# Editing a nanobody against a GAF domain-containing protein

The target is a GAF domain-containing protein from Alphaproteobacteria.

Target sequence: MNDRLDPLAPIAETLARDARPEAAFAAVEGALQTLLGHRLFTVLLCRPSDEVERAYSSDPANYPLGGRKRFASTPWGELVLKRRQPFLGPDRAALRWAYADHALIESLGLGSAMNVCVEHGGDLLAVLALLHEEGHFHDPRQVATVRAVTPFLIPALHALRG

Starting nanobody, numbered sequentially along the chain: QVQLVESGGGSVQAGGSLRLSCAASGSTISDNDMGWFRQAPGKEREGVAALGGFFFSVYYADSVKGRFTVSLDNAKNTVYLQMNSLKPEDTALYYCAAREGSSGDYTPGSGYYYWGQGTQVTVSA

Predicted complex (target, then binder):
């Protein structure tokens, strides 16, 4: 038997006790910290108006909440926002392709990243971002781990989406 | 035409805190890159922080990292600069500035062309 706590059990406990969207995001962040490790975790809410807004950030000083932007018409936006495919960037070159703020990312000591969509009923509700040092995120199985916890966020995302 | 109005300046002793506000009108803050700049007497104006790019992230000058924090309120169309652990070296006239936003480089530098009138921050030893 696994004597370590199941990293997913705290998410379920939190969702049962606390209806605030922030609590769900924090619980999922905590579980993903145990399962994969990360140095930055954010949630971009995707509104029906084709706008994104950051709903959660583990580093609000550099990645504050709010700020509504229209969907990007960049190659990253096509991949993630329109095609709903994960992004997995194992190094700084991949992040420079994906993220206009790559200089900030590098200054924070970060160099690998993933983006994972949260979907429900055919709708894109949000995009998760996880970042870490170069080489940390590199394996599609890490993406699968993140995808497995995304359903826990659906109630919180619907509550914020309006 | 974007108009910017700063407020929240004042005098404080070293170690204290102040929060500056930049209320925007004529455009939404989300459509712009927003920057905080400062100019001390006898010195060139310098960039302090900027909020922008597609991911709407914040770049900080090394001299203020860890002490200053940018935040925003979409409903009030306002950007804030929370200044903690203030030092006499932070004494300056603080400006909010804006330019049309893009997915490109938004670090505080050239290309900001809407400016507020400034708000004075004075930090005494």
């Amino acid at each position: 038997m696994n004597d370590r706590l199941d990293p997913l059990a705290p998410i379920a406990e939190t969702l049962a006790r606390d209806a605030r969207p922030e609590a769900a995001f924090a619980a999922v962040e905590g579980a993903l910290q145990t399962l994969l490790g990360h140095r930055l975790f954010t949630v971009l809410l995707c509104r029906p108006s084709d706008e994104v807004e950051r709903a959660y950030s583990s580093d609000p000083a550099n990645y504050p909440l709010g700020g509504r932007k229209r969907f990007a018409s960049t190659p990253w936006g096509e991949l993630v926002l329109k095609r709903r495919q994960p992004f997995l960037g194992p190094d700084r070159a991949a992040l420079r392709w994906a993220y206009a703020d790559h200089a900030l990312i590098e200054s924070l000591g970060l160099g690998s990243a993933m983006n994972v969509c949260v979907e429900h009923g055919g709708d894109l509700l949000a995009v998760l971002a996880l970042l870490h040092e170069e080489g940390h995120f590199h394996d599609p199985r890490q993406v699968a781990t993140v995808r497995a916890v995304t359903p826990f966020l659906i109630p919180a995302l619907h509550a914020l989406r309006g | 035409q974007v108009q910017l109005v700063e407020s929240g300046g004042g005098s404080v002793q070293a170690g204290g805190s102040l929060r500056l506000s930049c209320a925007a009108s004529g455009s939404t803050i989300s459509d712009n890159d927003m920057g905080w700049f400062r100019q001390a007497p006898g010195k060139e104006r310098e960039g302090v922080a900027a909020l922008g790019g597609f991911f709407f992230s914040v770049y900080y000058a090394d001299s203020v990292k860890g002490r200053f924090t940018v935040s925003l309120d979409n409903a009030k169309n306002t950007v804030y600069l929370q200044m903690n652990s203030l030092k006499p070296e932070d004494t300056a006239l603080y400006y909010c500035a804006a330019r049309e936003g893009s997915s490109g480089d938004y670090t505080p530098g050239s290309g900001y062309y809407y400016w507020g009138q400034g708000t004075q921050v004075t930090v005494s030893a």

All structures and binding effects here come from computation, not experiment.

## Trial 1: G53A+F55I

G53A+F55I is predicted to impair binding severely, leaving no reliable pose. In the starting CDR2, Gly53 grazes the target's Lys69, while Phe55 packs against its Leu44, Trp76 and Tyr99. Isoleucine may fit that aromatic patch poorly, or alanine may strain the loop.

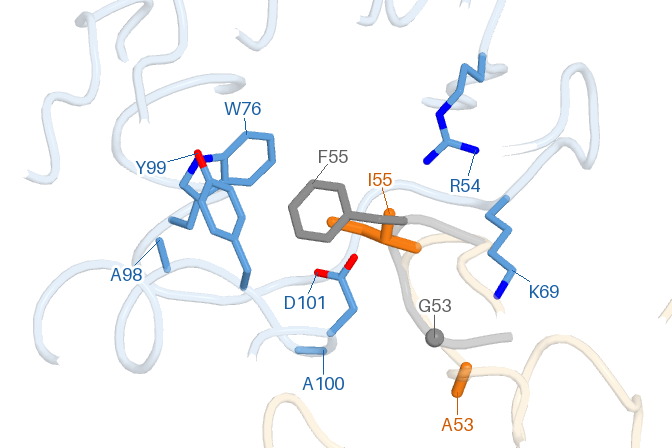
F55I and G53A near target Arg54, Lys69, Trp76 and Tyr99, with old side chains gray, new ones orange and target residues blue. Each close-up shows one of several predicted models, with close polar atoms joined by dashes; the description keeps to bonds found in a majority of the models.

## Trial 2: I29L+S57P+V58A

With I29L+S57P+V58A, predicted affinity falls sharply and the placement becomes uncertain. Ile29 has no lasting target contact, but Ser57 hydrogen-bonds to target Asp101, and Val58 pairs backbones with target Asn62. Proline cannot donate a hydrogen bond, making it a plausible cause.

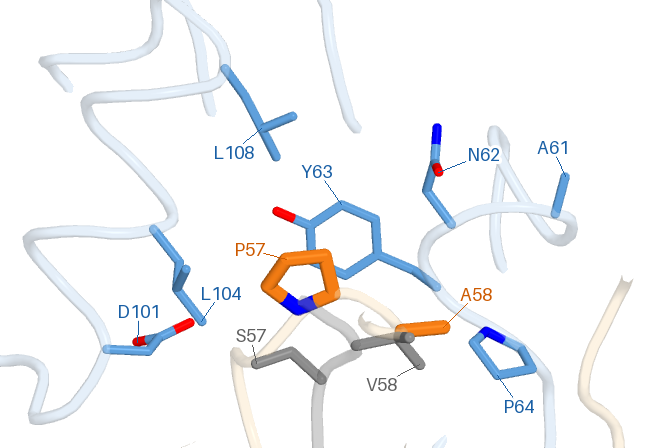
S57P and V58A beside target Asn62, Tyr63, Pro64 and Asp101.

## Trial 3: N32Y+S110T

N32Y+S110T is expected to help, and both edits are carried forward. Position 32 only brushes target Lys69 before and after, and position 110 has no steady contact, so the effect seems indirect. The binder's Asp33 gains a salt bridge to Lys69 and Phe56 reaches target Gly66, while Ser30 loses its hydrogen bonds to target Arg68 and Lys69.

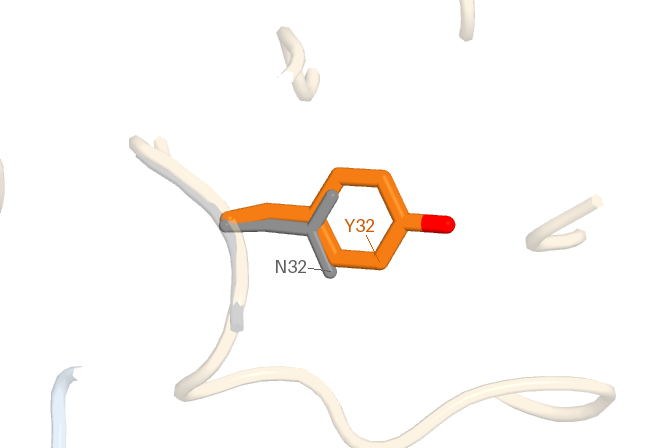
N32Y, with the old binder laid onto the new pose and no target residue near enough to draw.

## Trial 4: D31E+G101P+Y106F

The modelled interaction gets much weaker with D31E+G101P+Y106F, and no dependable pose emerges. In the best design so far, Asp31 forms a salt bridge with target Arg68, Gly101 skims target Lys69, and Tyr106 rests on target Asp101. The longer acid, the stiffer backbone or the missing hydroxyl could each be responsible.

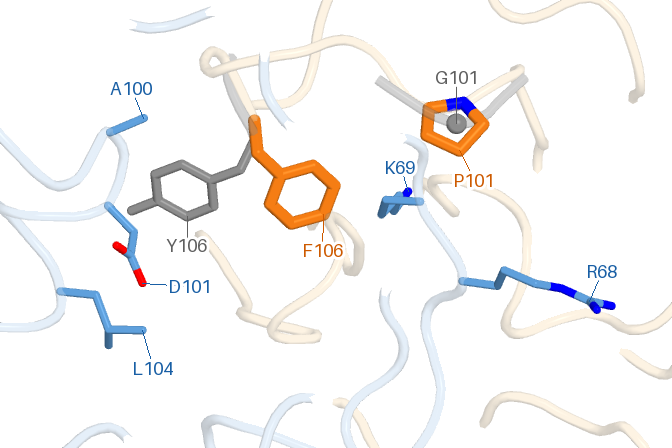
Y106F and G101P laid onto the earlier pose, near target Arg68, Lys69 and Asp101.

## Trial 5: S30M+S102R

S30M+S102R is expected to hurt badly, and the complex can no longer be modelled with confidence. Ser30 lies lightly against target Gly67 and Arg68, and Ser102 against target Lys69. Both replacements are longer, and arginine may also be repelled by that lysine.

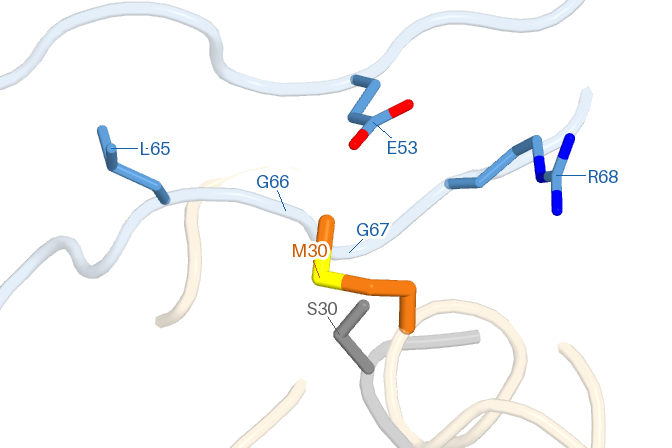
S30M laid onto the earlier pose, near target Gly66, Gly67 and Arg68.

## Trial 6: F54I+D105N+Y106W

Predicted affinity falls steeply with F54I+D105N+Y106W, which yields no trustworthy pose. Phe54 nestles among target Val52, Lys69, Phe71, Ala72 and Trp76, a largely hydrophobic site that isoleucine may fill less well. Asp105 has no steady contact, but replacing Tyr106 beside target Asp101 could also contribute.

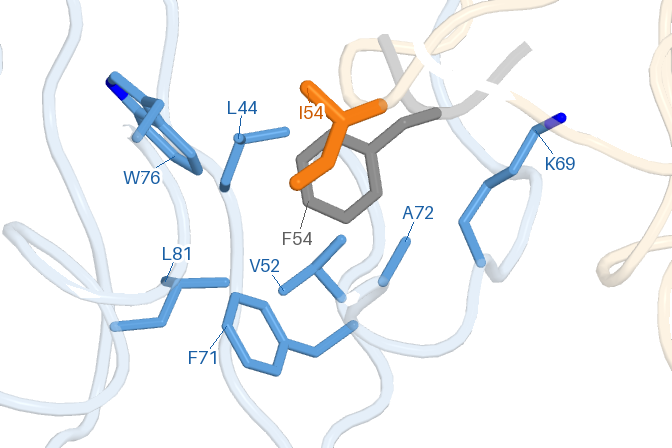
F54I among target Val52, Lys69, Phe71, Ala72 and Trp76.

## Trial 7: S30F+D31P+G101D

S30F+D31P+G101D is predicted to impair binding greatly, with no clear docking position. Proline removes the charge that pairs Asp31 with target Arg68, and phenylalanine adds bulk beside target Gly67. Aspartate might suit nearby target Lys69, but it costs the flexibility of Gly101.

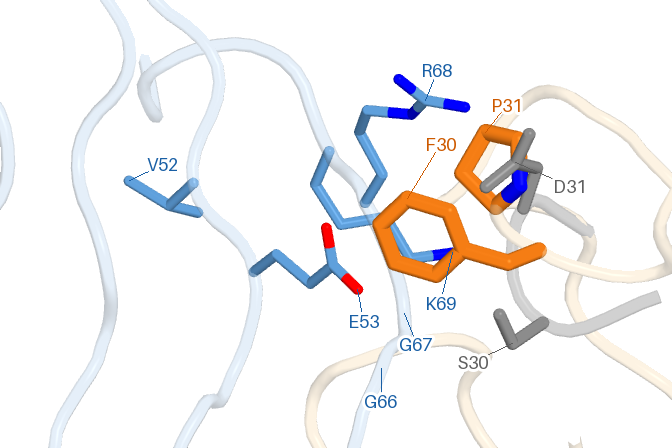
S30F and D31P laid onto the earlier pose, near target Gly67, Arg68 and Lys69.

## Trial 8: V58N

V58N alone makes the modelled interaction far weaker and the pose unreliable. Valine pairs its backbone with target Asn62 and packs against that residue and target Leu104. Asparagine could in principle keep the backbone bond, so its polar side chain probably suits the site or the local fold poorly.

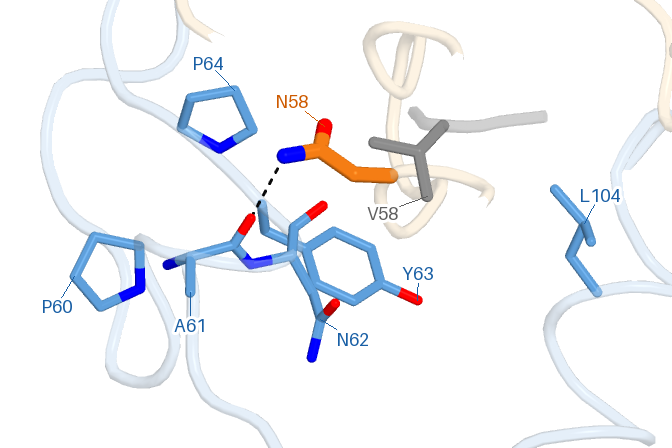
V58N beside target Asn62, Pro64 and Leu104.

## Trial 9: G109L+T110S

G109L+T110S leaves predicted affinity about the same and is not kept. Neither CDR3 position contacts the target steadily, before or after. Elsewhere, Ser30 and Tyr60 gain packing on target Arg68 and Ala61, respectively, while Asp33 loses its salt bridge and Ser57 its packing on target Asp101. These shifts may cancel.

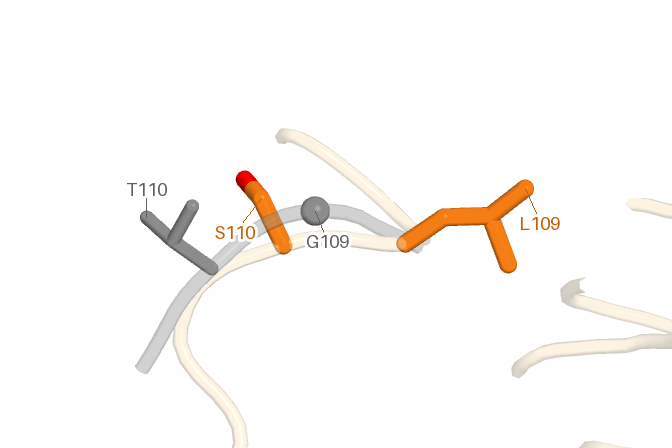
G109L and T110S, with the old binder laid onto the new pose and no target residue within drawing range.

## Trial 10: S30W+D31E+G53N

S30W+D31E+G53N is expected to hurt considerably, leaving the binding mode unresolved. Ser30 and Gly53 make only glancing contact with the target's Gly67–Lys69 stretch, yet may lack room for larger residues. Glutamate keeps the charge of Asp31 but could misalign its salt bridge to target Arg68.

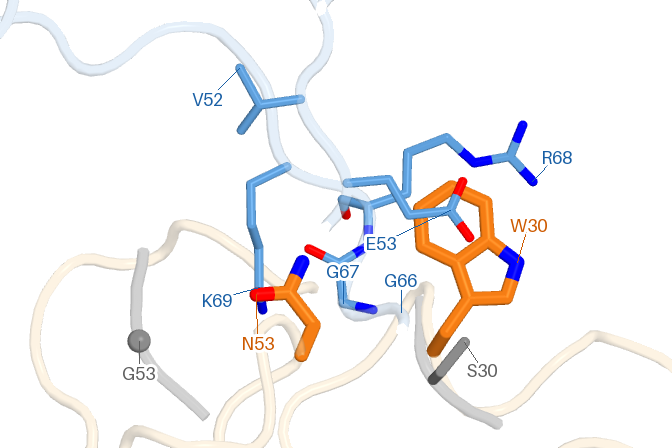
S30W and G53N laid onto the earlier pose, near target Gly67, Arg68 and Lys69.

## Trial 11: S30N+S103D+G109F

Predicted affinity rises sharply with S30N+S103D+G109F, which becomes the best design so far. Where serine made only light contact, Asn30 packs on target Gly67 and Arg68, hydrogen-bonds to the Arg68 backbone, and bonds to Lys69 through its own backbone. A compact amide seems well suited to this loop, though the edits are not tested separately.

Ser103 grazed target Ala72, and neither Asp103 nor Phe109 has a steady contact here. Tyr59 and Tyr60 gain packing on target Leu104 and Ala61, while the Asp33 salt bridge and Phe56's contact with target Gly66 disappear.

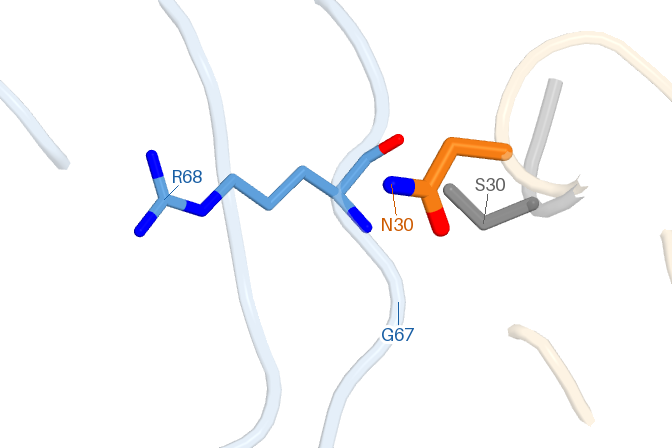
S30N beside target Gly67 and Arg68, with the old binder laid onto the new pose.

## Trial 12: D103G+Y106D

With D103G+Y106D, the modelled interaction gets much weaker and no convincing pose remains. Tyr106 now rests on target Ala100, and aspartate would trade its ring for a negative charge near target Asp101. Asp103 has no steady contact to lose, but glycine could loosen CDR3.

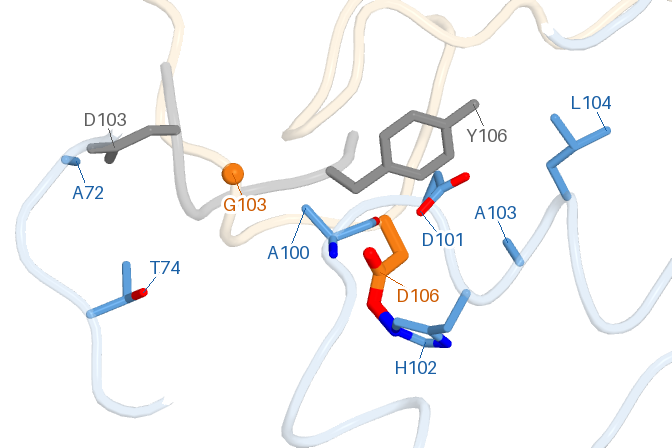
Y106D and D103G near target Ala72, Ala100, Asp101 and His102.

## Trial 13: V58A

V58A makes little difference to predicted binding, so valine stays. Alanine loses contact with target Pro64 but keeps the backbone bond and packing with target Asn62. Elsewhere, Phe55 reaches target Asp101 and Asn74 bonds to target Glu53, while Phe54 leaves target Leu81. Together with V58N, this suggests that position 58 tolerates shrinking better than added polarity.

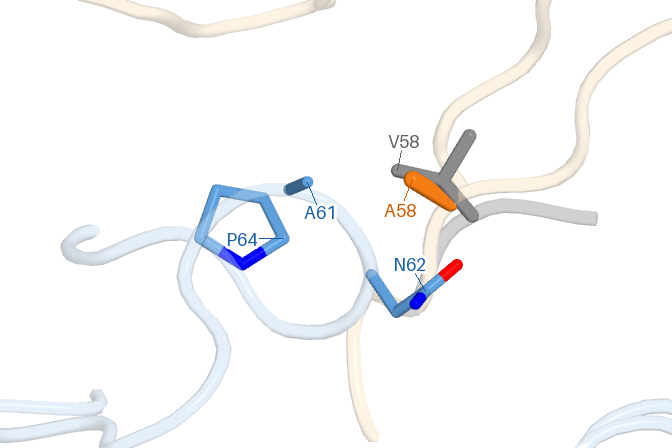
V58A beside target Ala61, Asn62 and Pro64.

## Trial 14: F56V

F56V is predicted to impair binding severely. Like phenylalanine, valine packs on target Gly67 and Lys69, and it even adds a backbone hydrogen bond to target Arg54, so the contacts alone do not explain the loss. A broad ring may cover this flat stretch better than a short, branched side chain.

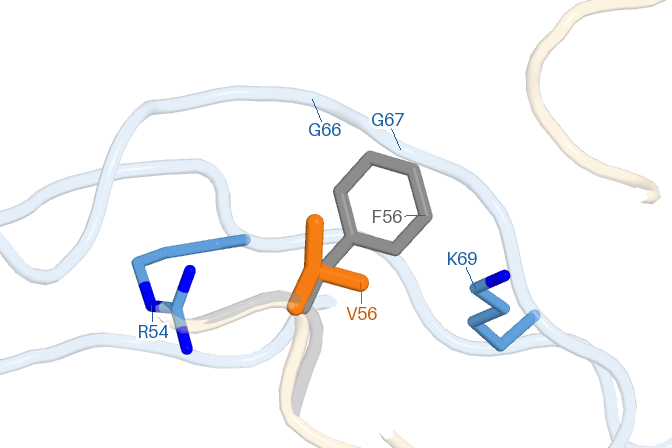
F56V beside target Arg54, Gly67 and Lys69.

## Trial 15: N30D+F54H

Predicted affinity falls with N30D+F54H. Asp30 still touches target Arg68 but loses the hydrogen bonds of Asn30, perhaps because a carboxylate cannot donate one as an amide does. The more polar His54 keeps target Phe71 and reaches Tyr99, but gives up Val52, Lys69, Ala72, Trp76 and Leu81. Either loss could account for the decline.

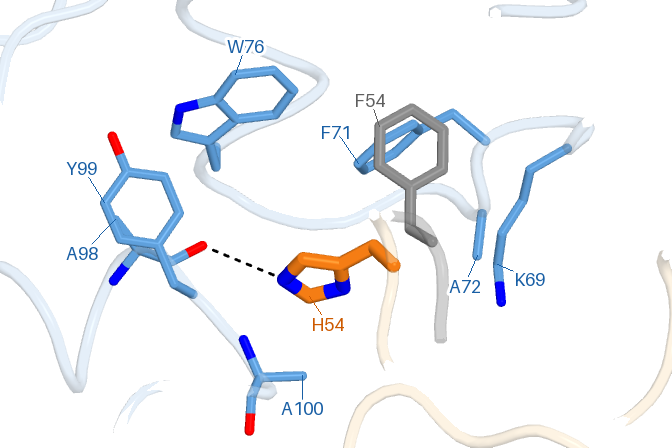
F54H near target Lys69, Phe71, Trp76 and Tyr99.

## Trial 16: D33N+F54A+F56G

D33N+F54A+F56G is expected to hurt greatly. Position 33 just brushes target Lys69 either way. Ala54 no longer fills the site around target Phe71 and Trp76, and Gly56 makes only faint contacts where a ring lay on target Gly67 and Lys69. The lost aromatic packing is the likeliest cause.

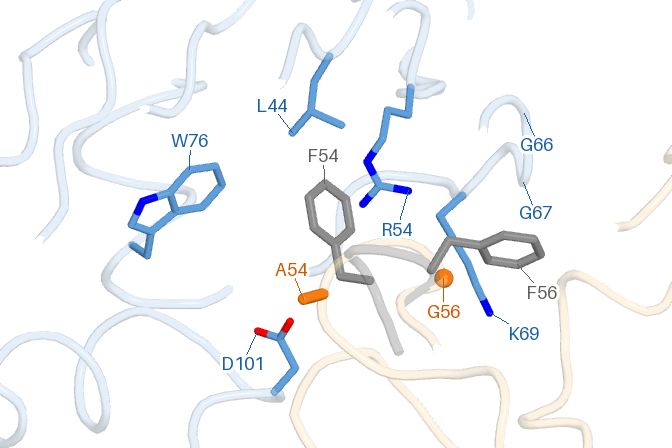
F54A and F56G near target Arg54, Gly67, Lys69 and Trp76.

## Trial 17: Y59I

The modelled interaction gets much stronger with Y59I, and the edit is kept. Both residues pack on target Leu104, but aliphatic isoleucine may fit that leucine more snugly. Phe55 gains packing on target Asp101, Leu72 on target Pro64, and Tyr106 pairs backbones with target Ala100, while Phe54 loses target Leu81. Some of the benefit may come from this wider resettling.

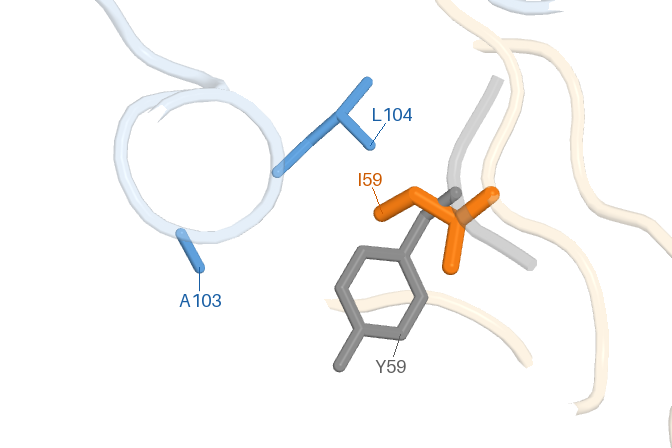
Y59I beside target Ala103 and Leu104.

## Trial 18: F55I+S57A+D105L

F55I+S57A+D105L is predicted to impair binding heavily. Ile55 keeps its backbone bond to target Arg54 but packs on Leu44 and Arg54 instead of Trp76, Tyr99 and Asp101. Ala57 stays against target Tyr63 but lacks the hydroxyl to bond with Asp101, and Leu105 loses the hydrogen bond Asp105 now makes to target His102. The binder's Asn30, Ile59 and Asp103 lose contacts too, so the damage appears widespread.

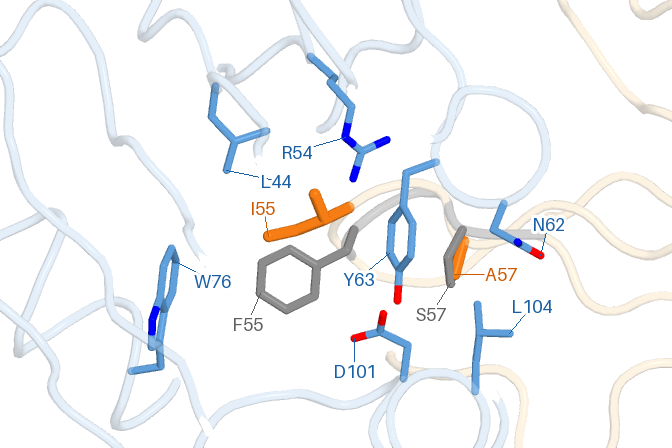
F55I and S57A near target Leu44, Arg54, Tyr63, Trp76 and Asp101.

## The final design

The best design overall comes from trial 17 and carries S30N+N32Y+Y59I+S103D+G109F+S110T. It has a confidently modelled interface and is predicted to bind far better than the start.

Final sequence: QVQLVESGGGSVQAGGSLRLSCAASGSTINDYDMGWFRQAPGKEREGVAALGGFFFSVIYADSVKGRFTVSLDNAKNTVYLQMNSLKPEDTALYYCAAREGSDGDYTPFTGYYYWGQGTQVTVSA

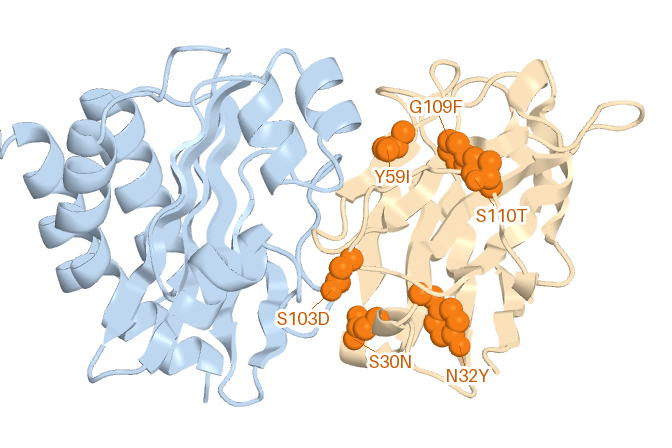
The final complex, with the target pale blue, the binder pale orange and side chains that differ from the start as orange spheres.

## What this target wants from a binder

The predictions favor an aromatic CDR2 core: Phe54 against target Phe71 and Trp76, Phe55 against Trp76 and Tyr99, and Phe56 across Gly67 and Lys69. They also favor a small hydrogen-bond donor at 57 for target Asp101, valine or alanine at 58 beside target Asn62, and isoleucine over tyrosine at 59 against target Leu104.

Around this core, the preferred model places Asn30 on the target's Gly67–Lys69 loop. In CDR3, Asp103, Asp105 and Tyr106 hydrogen-bond to target Ser73, His102 and Ala100, respectively. Framework residues Tyr60, Thr69, Leu72 and Asn74 extend the interface.

Single edits argue most directly against valine at 56 and asparagine at 58. More tentatively, since the evidence comes from combined edits, the predictions disfavor bulky residues at 30, new prolines in the CDRs, and replacing Asp31, Gly53, Phe54, Phe55, Ser57 or Tyr106.